Interviewer: The target is a SAM-dependent methyltransferase from an Acidimicrobiaceae bacterium.

Target sequence: MGVWSQRIGDHFLEWLSPEPNKAWVDIGCGNGTFTEQIHTKHSPSEIRALDPSPEQIDFALQRIDSSDVSFQVGDAMELPFDDDQFDYATMALVLFFVPDPAAGVAEMLRVTRPGGSISAYVWDLVEGGAPFESIWVQMRSLDIEVLRPPSAEISEISRLHQTWIDAGLTDVETIRIPVERTFANFQEFWDIAFLAPPVGAVLSPLGPEITHQVKAMTQEFLGVDEKEHVTIHGFANAVKGNL

Starting binder sequence: MSLKINFEFFKNFARLTQRYFQSFPEIQDLIDEILDSDDEEEVKELLQEAVKLYLKFQKEREKEKEKQ

The two are predicted to dock like this:
């Protein structure tokens, strides 16, 4: 997860091309990986970062120790900030977890000053952009439902674009960000994917026989032997717009 | 697969899935029970129940979308 997230985040920030010395809110910051990319590469005057998980905030505080960056527990649909505080508001791999995406976007709009911009990126969960899609295909073929974020449909690029338009933003742009990762072998890919909730949380309670079947089917689908390198492709969709 | 599926494995999934469940109080109650339990079989059963309930809500949301 971390390697893909860093690569997507770098490409997204290049595309966003933010100005230095600006105030950011980073919504759904997780363990602070994307927050750190902003901090080290884009010279922000301030970053306010929030996530609903106290455990994620604890990790993020250990990652970044800077007077310009603060972390707090918070909810994307009710941001703990006054109107017009930030130049940039962003959600990195978060928007499809927001139960009411329009409400989350409205909060980004509320806290961002006129002349600022709001942006987001998410894995494309509609057109097969998720890194684990090859496993999900096998699960679906066995009539095993895949665990999806509550707002997975927002991830489709035209829906993402329309969401920014409906919020009243201008100069709305979208881009597809491809990513790939090469694993030493299939076992390495499988072990990482199995730690992800959409795979492991669904398969683990079903027992080892089903899990082994899905694993074997995935390896056959990818067409790799046990010792070959495995390259997995994915893509995210990103959106930005001006106030 | 060489990963050991045990008590801590299931608890780690409960922690990681909280983002999926944060809007569903019934499921969050199950997650809280999982995190408080010291019985491996109970944790496994509760996780199964949480996933089943979430998938039920997921299907209901998909049906509502199809009617529009």
């Amino acid at each position: 997860m971390g390697v893909w997230s860093q690569r997507i985040g770098d490409h997204f920030l290049e595309w966003l091309s933010p100005e230095p010395n600006k105030a950011w809110v980073d919504i759904g910051c997780g363990n602070g990986t994307f927050t750190e990319q902003i901090h080290t590469k884009h010279s922000p005057s301030e970053i306010r970062a929030l996530d609903p998980s106290p455990e994620q905030i604890d990790f993020a505080l250990q990652r970044i120790d800077s007077s310009d960056v603060s972390f707090q527990v918070g909810d994307a649909m009710e941001l703990p900030f006054d109107d017009d505080q930030f130049d940039y508001a962003t959600m990195a791999l978060v928007l499809f977890f927001v139960p009411d995406p329009a409400a989350g976007v409205a909060e980004m709009l509320r806290v961002t000053r006129p002349g600022g911009s709001i942006s987001a990126y998410v894995w494309d969960l509609v057109e097969g952009g998720a890194p684990f899609e090859s496993i999900w295909v096998q699960m679906r073929s066995l009539d095993i439902e895949v665990l999806r974020p509550p707002s997975a449909e927002i991830s489709e690029i035209s829906r993402l674009h329309q969401t920014w338009i409906d919020a009243g933003l201008t100069d709305v742009e979208t881009i597809r960000i491809p990513v790939e990762r090469t694993f030493a072998n299939f076992q390495e890919f499988w072990d990482i994917a199995f730690l992800a909730p959409p795979v492991g949380a669904v398969l683990s309670p079903l027992g080892p026989e089903i899990t082994h079947q899905v694993k074997a089917m995935t390896q056959e689908f990818l067409g790799v032997d046990e010792k070959e390198h495995v390259t997995i492709h994915g893509f995210a969709n990103a959106v930005k717009g001006n106030l | 697969m060489s990963l050991k599926i045990n008590f801590e494995f299931f608890k780690n999934f409960a922690r990681l899935t909280q983002r999926y469940f944060q809007s569903f109080p019934e499921i969050q109650d199950l997650i809280d029970e999982i995190l408080d339990s010291d019985d491996e079989e109970e944790v496994k059963e509760l996780l199964q129940e949480a996933v089943k309930l979430y998938l039920k809500f997921q299907k209901e949301r998909e049906k509502e979308k199809e009617k529009q």

Designer: Every structure and binding outcome here is predicted, not measured.

Interviewer: The first candidate changes the binder with L3F+Y20R+Q48A+R61Q. What do the original residues touch?

Designer: Leu3 meets the target's Phe194 and Leu195, and Tyr20 lies among its Phe97, Leu147, Arg148, Pro149 and Pro198. Gln48 rests on target Pro205, and Arg61 hydrogen-bonds to the backbone of target Pro150. The combination is computed to be unfavorable, with no reliable placement on the target. Putting a charge in Tyr20's largely nonpolar surroundings may contribute, but the changes can't be separated. The starting design remains the baseline.

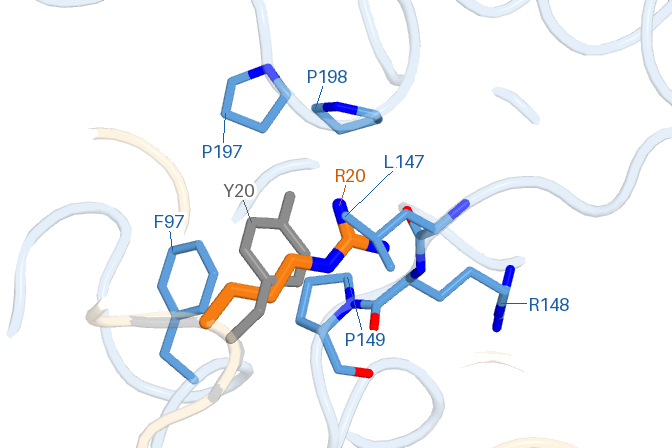
Y20R, overlaid on the starting pose near target Phe97, Leu147 and Pro198, with the old side chain gray, the new one orange and target residues blue. Only one of the repeated predictions is pictured each time, with dashes for its possible hydrogen bonds; some don't hold up in repeat predictions, and the text doesn't count them.

Interviewer: What about Q48D, at that contact with target Pro205?

Designer: It is predicted to be neutral, so the baseline stands. Aspartate still touches the proline, suggesting that this contact tolerates a shorter, charged side chain.

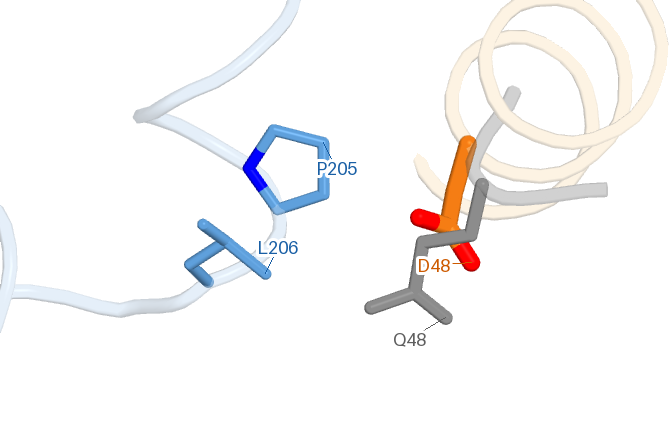
Q48D beside target Pro205 and Leu206.

Interviewer: And Q48N, which keeps the amide facing Pro205?

Designer: Predicted affinity is about the same, and Gln48 stays. Asparagine also reaches the target proline, so glutamine's extra length seems unnecessary.

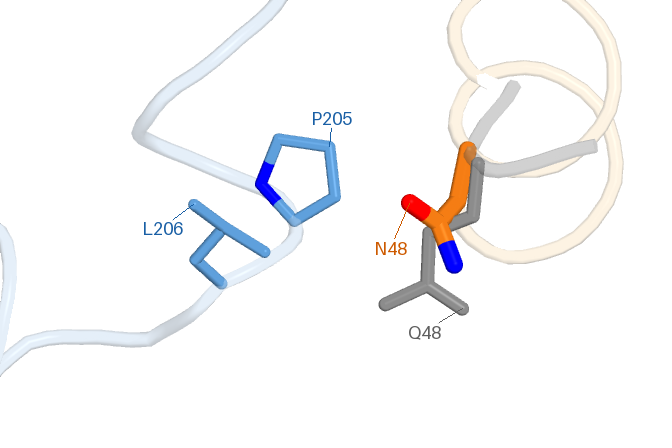
Q48N with target Pro205 and Leu206.

Interviewer: Leu55 in the binder's third helix lies against target Glu145 and Leu147. What does L55F do?

Designer: It is computed to be neutral and isn't kept. The ring adds target Val146 to those contacts, while the binder's Gln58 shifts its backbone hydrogen bond from target Arg148 to Pro150. The broader contact brings no evident benefit in this setting.

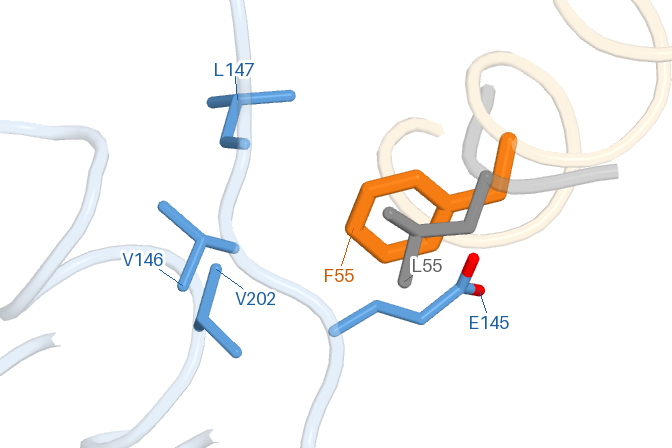
L55F near target Glu145, Val146 and Leu147.

Interviewer: Next is F9K+L47F+Q48D+Q58I. Where do those sit?

Designer: Phe9 touches target Phe194, Leu47 and Gln48 flank target Pro205, and Gln58 hydrogen-bonds to the backbone of target Val146 and Arg148. This candidate is less likely to bind, by the model, and is dropped. No dependable binding arrangement emerges. Lysine puts a charge by an aromatic ring, and isoleucine cannot make glutamine's side-chain hydrogen bonds, but neither can be singled out. Only Q48D has appeared alone, with little effect.

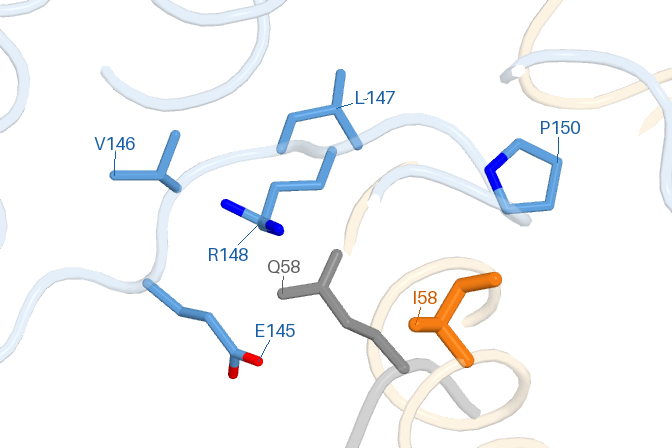
Q58I alongside target Val146, Arg148 and Pro150.

Interviewer: Y54G removes a side chain that touches target Leu147 and Arg148 and hydrogen-bonds to the latter's backbone. How does it fare?

Designer: Predicted affinity hardly moves, and the baseline keeps tyrosine. Glycine makes no lasting contact. Elsewhere, the binder's Thr17 leaves target Pro197 and its Arg19 loses a salt bridge to target Asp51. The binder's Phe21 now reaches Leu147, which may partly compensate.

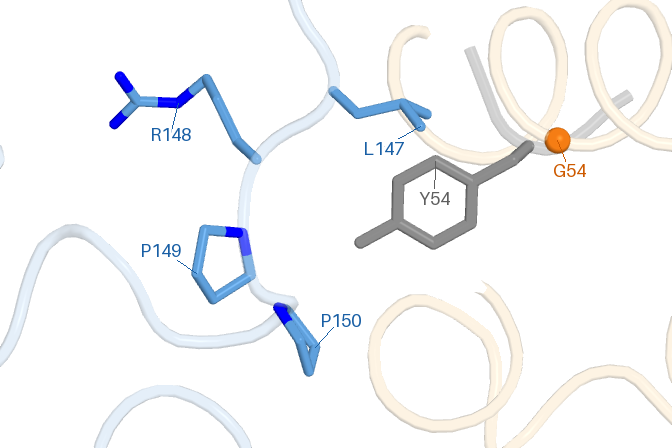
Y54G next to target Leu147 and Arg148.

Interviewer: The binder's Val51 only grazes target Ala201 and Val202. What happens with V51W?

Designer: The change is predicted to be deleterious, so valine stays. The model can no longer place the binder with confidence. Tryptophan is probably too bulky here, since a light contact need not mean there is spare room.

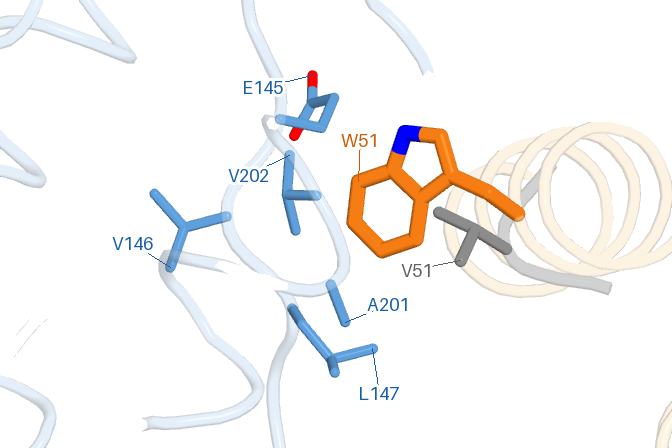
V51W near target Ala201 and Val202.

Interviewer: And E62N, where the binder's glutamate just brushes target Arg148?

Designer: It is computed to be neutral and is set aside. Asparagine has no persistent partner, and the glutamate was probably contributing little.

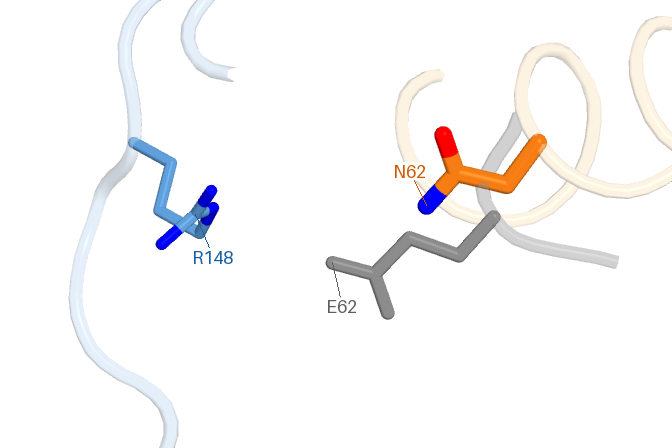
E62N with target Arg148.

Interviewer: In the first helix, Phe13 contacts target Leu195, Pro197, Gly200 and Ala201. What comes of F13L?

Designer: Predicted affinity is higher, and this becomes the baseline. Leucine's contact narrows to Gly200, while the binder's Tyr20 gains Pro197. Thr17 loses that proline, and Arg19 loses its salt bridge to target Asp51. A smaller side chain may let the helix settle better, though the contacts alone don't explain the gain.

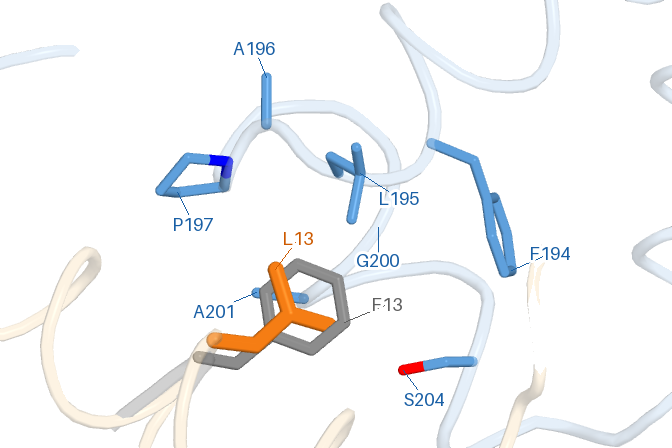
F13L among target Leu195, Pro197, Gly200 and Ala201.

Interviewer: That leaves Arg19 against target Phe97. What about R19P?

Designer: It is predicted to be beneficial and is carried forward. Proline keeps the Phe97 contact, and the binder's Leu13, Thr17 and Phe21 pick up target Ala196, Pro197 and Leu147, respectively. Proline often disrupts helices, but near the end of this one it may reshape the backbone usefully while offering Phe97 a nonpolar ring.

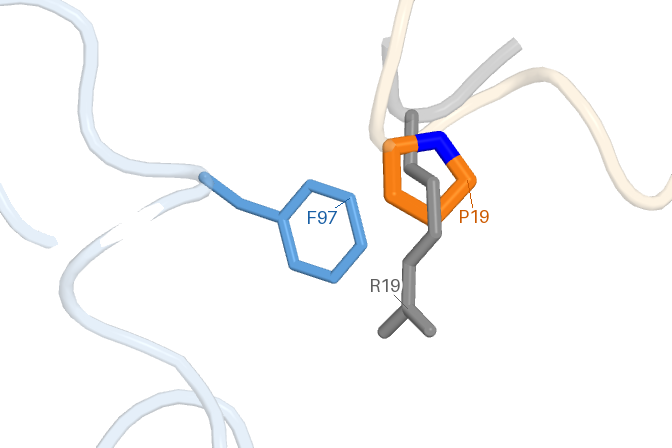
R19P beside target Phe97.

Interviewer: L55F comes up again, with Leu55 now touching only target Glu145. What is the result?

Designer: This time it is computed to be favorable and joins the baseline. Phenylalanine spans target Glu145, Val146 and Leu147. Earlier, leucine already reached Leu147, so the ring may have more to add now. A change's value can depend on the rest of the binder.

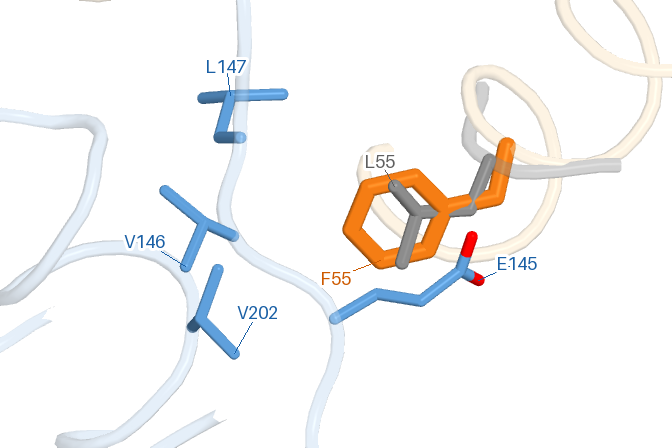
L55F against target Glu145, Val146 and Leu147.

Interviewer: The binder's Gln22 skims target Pro52 and Phe97. How does Q22R do?

Designer: The candidate is more likely to bind, by the model, and becomes the baseline. Arginine makes a firmer contact with Pro52. No salt bridge appears, so the benefit may come from its long side chain lying against the proline.

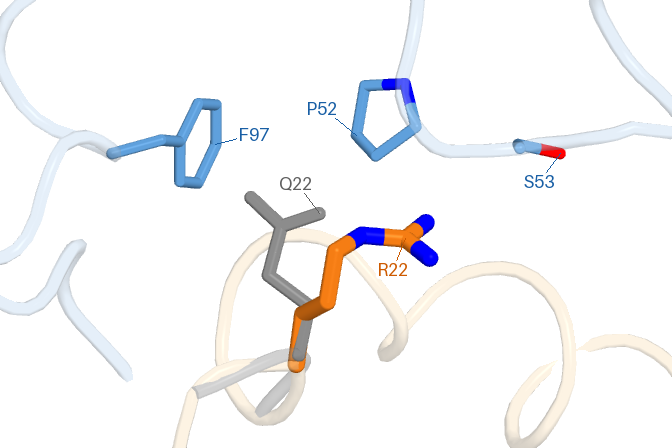
Q22R near target Pro52, Ser53 and Phe97.

Interviewer: Now L16E+S23I+K44R+Q48K. What are those residues doing beforehand?

Designer: Leu16 touches target Pro197, Ser23 touches target Pro99, and Lys44 and Gln48 both meet target Pro205. Together the changes raise predicted affinity, and all are kept. Each position retains its partner, and Ile23 also reaches target Pro150, while the binder's Leu13 loses target Ala196. Isoleucine's nonpolar surface plausibly suits those prolines, but no single change can take the credit.

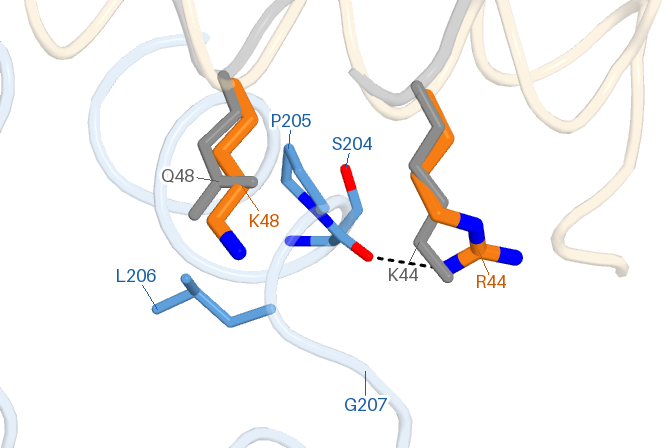
K44R and Q48K around target Pro205 and Leu206.

Interviewer: The binder's Tyr20 now contacts target Phe97, Leu147, Arg148, Pro149, Pro197 and Pro198. What does Y20Q do?

Designer: Predicted affinity is much lower, and tyrosine stays. Glutamine retains only Phe97, and the binder's Glu62 ends up near the like-charged target Glu153. The broad aromatic ring seems to fill this site in a way a flexible polar chain cannot. That also fits the earlier candidate containing Y20R, although other changes accompanied it.

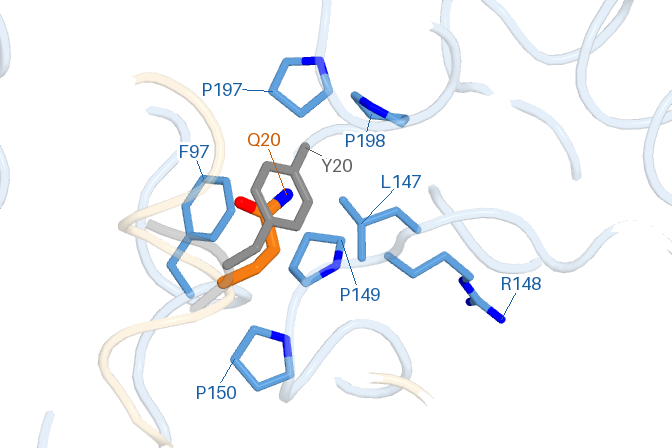
Y20Q among target Phe97, Leu147, Pro149, Pro197 and Pro198.

Interviewer: What about F9H? In this baseline Phe9 meets target Phe194, Leu195 and Ser204.

Designer: It is predicted to be neutral and isn't adopted. Histidine keeps Phe194 and hydrogen-bonds to Ser204, but gives up Leu195. The binder's Phe10 gains target Pro205, while its Leu13 and Leu47 lose target Pro197 and Ala201, respectively. The gains and losses may simply cancel.

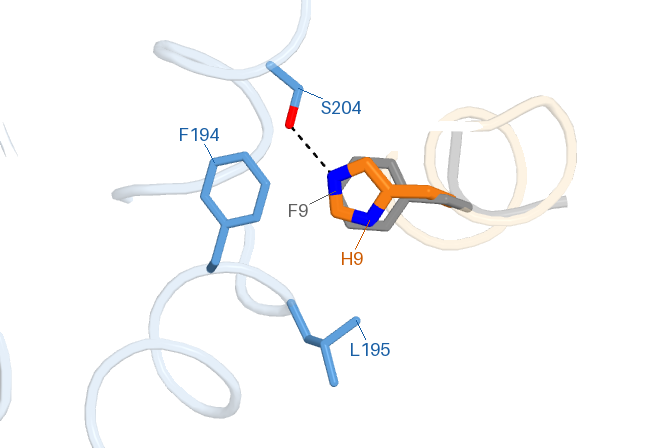
F9H with target Phe194, Leu195 and Ser204.

Interviewer: And L47M, where the binder's leucine lies against target Ala201 and Pro205?

Designer: Predicted affinity is essentially unchanged, so leucine remains. Methionine keeps both partners, and the binder's Phe10 picks up Pro205. Either medium-sized nonpolar chain appears to serve.

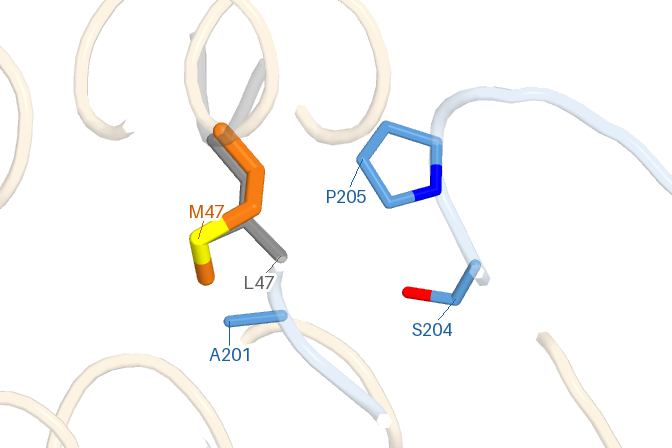
L47M beside target Ala201 and Pro205.

Interviewer: How does F9L fare at that patch of target Phe194, Leu195 and Ser204?

Designer: It is computed to be favorable and enters the baseline. Leucine keeps only Phe194, and the binder's Leu13 loses target Pro197, but its Ile5 gains target Ser204, Pro208 and Thr211. Replacing the ring with a compact nonpolar chain may let the binder's opening loop move in. Histidine, itself a ring, brought no such Ile5 contacts.

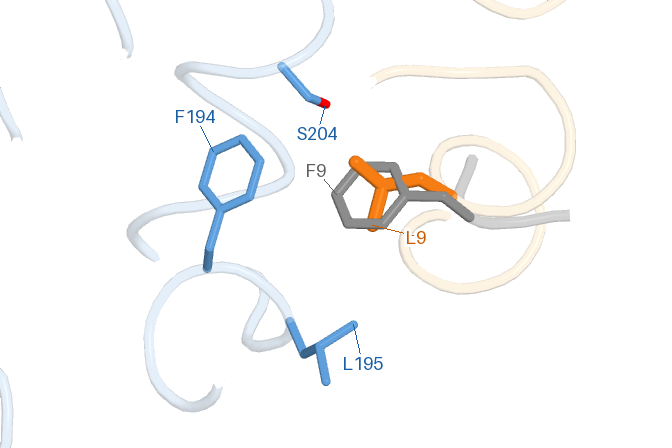
F9L near target Phe194, Leu195 and Ser204.

Interviewer: The binder's Leu13 now touches target Leu195, Gly200 and Ala201. What happens with L13I?

Designer: The change is predicted to be deleterious, and leucine stays. Isoleucine keeps Gly200 and Ala201 but misses Leu195, and the binder's Lys48 loses target Leu206. Shape seems to matter here: phenylalanine may be too large, while isoleucine, though leucine's size, branches closer to the backbone and may fit less well.

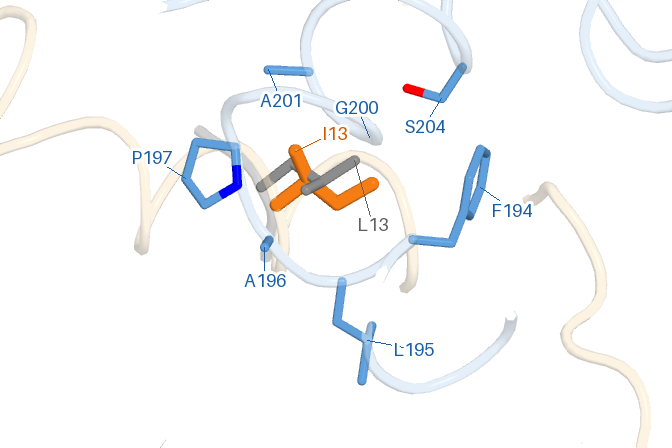
L13I among target Leu195, Gly200 and Ala201.

Interviewer: Which design comes out best overall?

Designer: The one carrying F9L+F13L+L16E+R19P+Q22R+S23I+K44R+Q48K+L55F. Its predicted affinity is far higher than the starting design's, and its interface is modelled with confidence.

Final binder sequence: MSLKINFELFKNLARETQPYFRIFPEIQDLIDEILDSDDEEEVRELLKEAVKLYFKFQKEREKEKEKQ

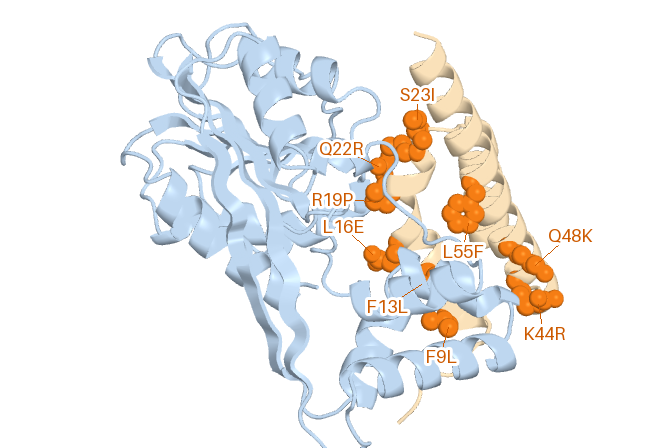
The final complex, with the target pale blue, the binder pale orange and side chains that differ from the start as orange spheres.

Interviewer: So what does this target want from a binder?

Designer: The predictions favor nonpolar contact with well-matched shapes. The clearest anchor is the binder's Tyr20, among target Phe97, Leu147 and the neighboring prolines. Leucine is preferred at binder positions 9 and 13, facing the target stretch from Phe194 to Ala201, with the binder's Leu3 and Ile5 extending that contact. Pro19 suits target Phe97, Arg22 suits target Pro52, and Phe55 helps along target Glu145 to Leu147 once the first helix carries Leu13 and Pro19.

Around target Pro205, binder position 47 accepts leucine or methionine, and position 48 tolerates several polar residues. The final model also has salt bridges from binder Lys59 and Lys65 to target Glu145 and Glu153, and hydrogen bonds from Arg44, Tyr54, Gln58 and Arg61 to the target backbone. Their individual value is uncertain, and removing Tyr54's side chain made little predicted difference.

The predictions argue against trading the binder's Tyr20 for a flexible polar chain, putting tryptophan's bulk at position 51, or replacing Leu13 with isoleucine.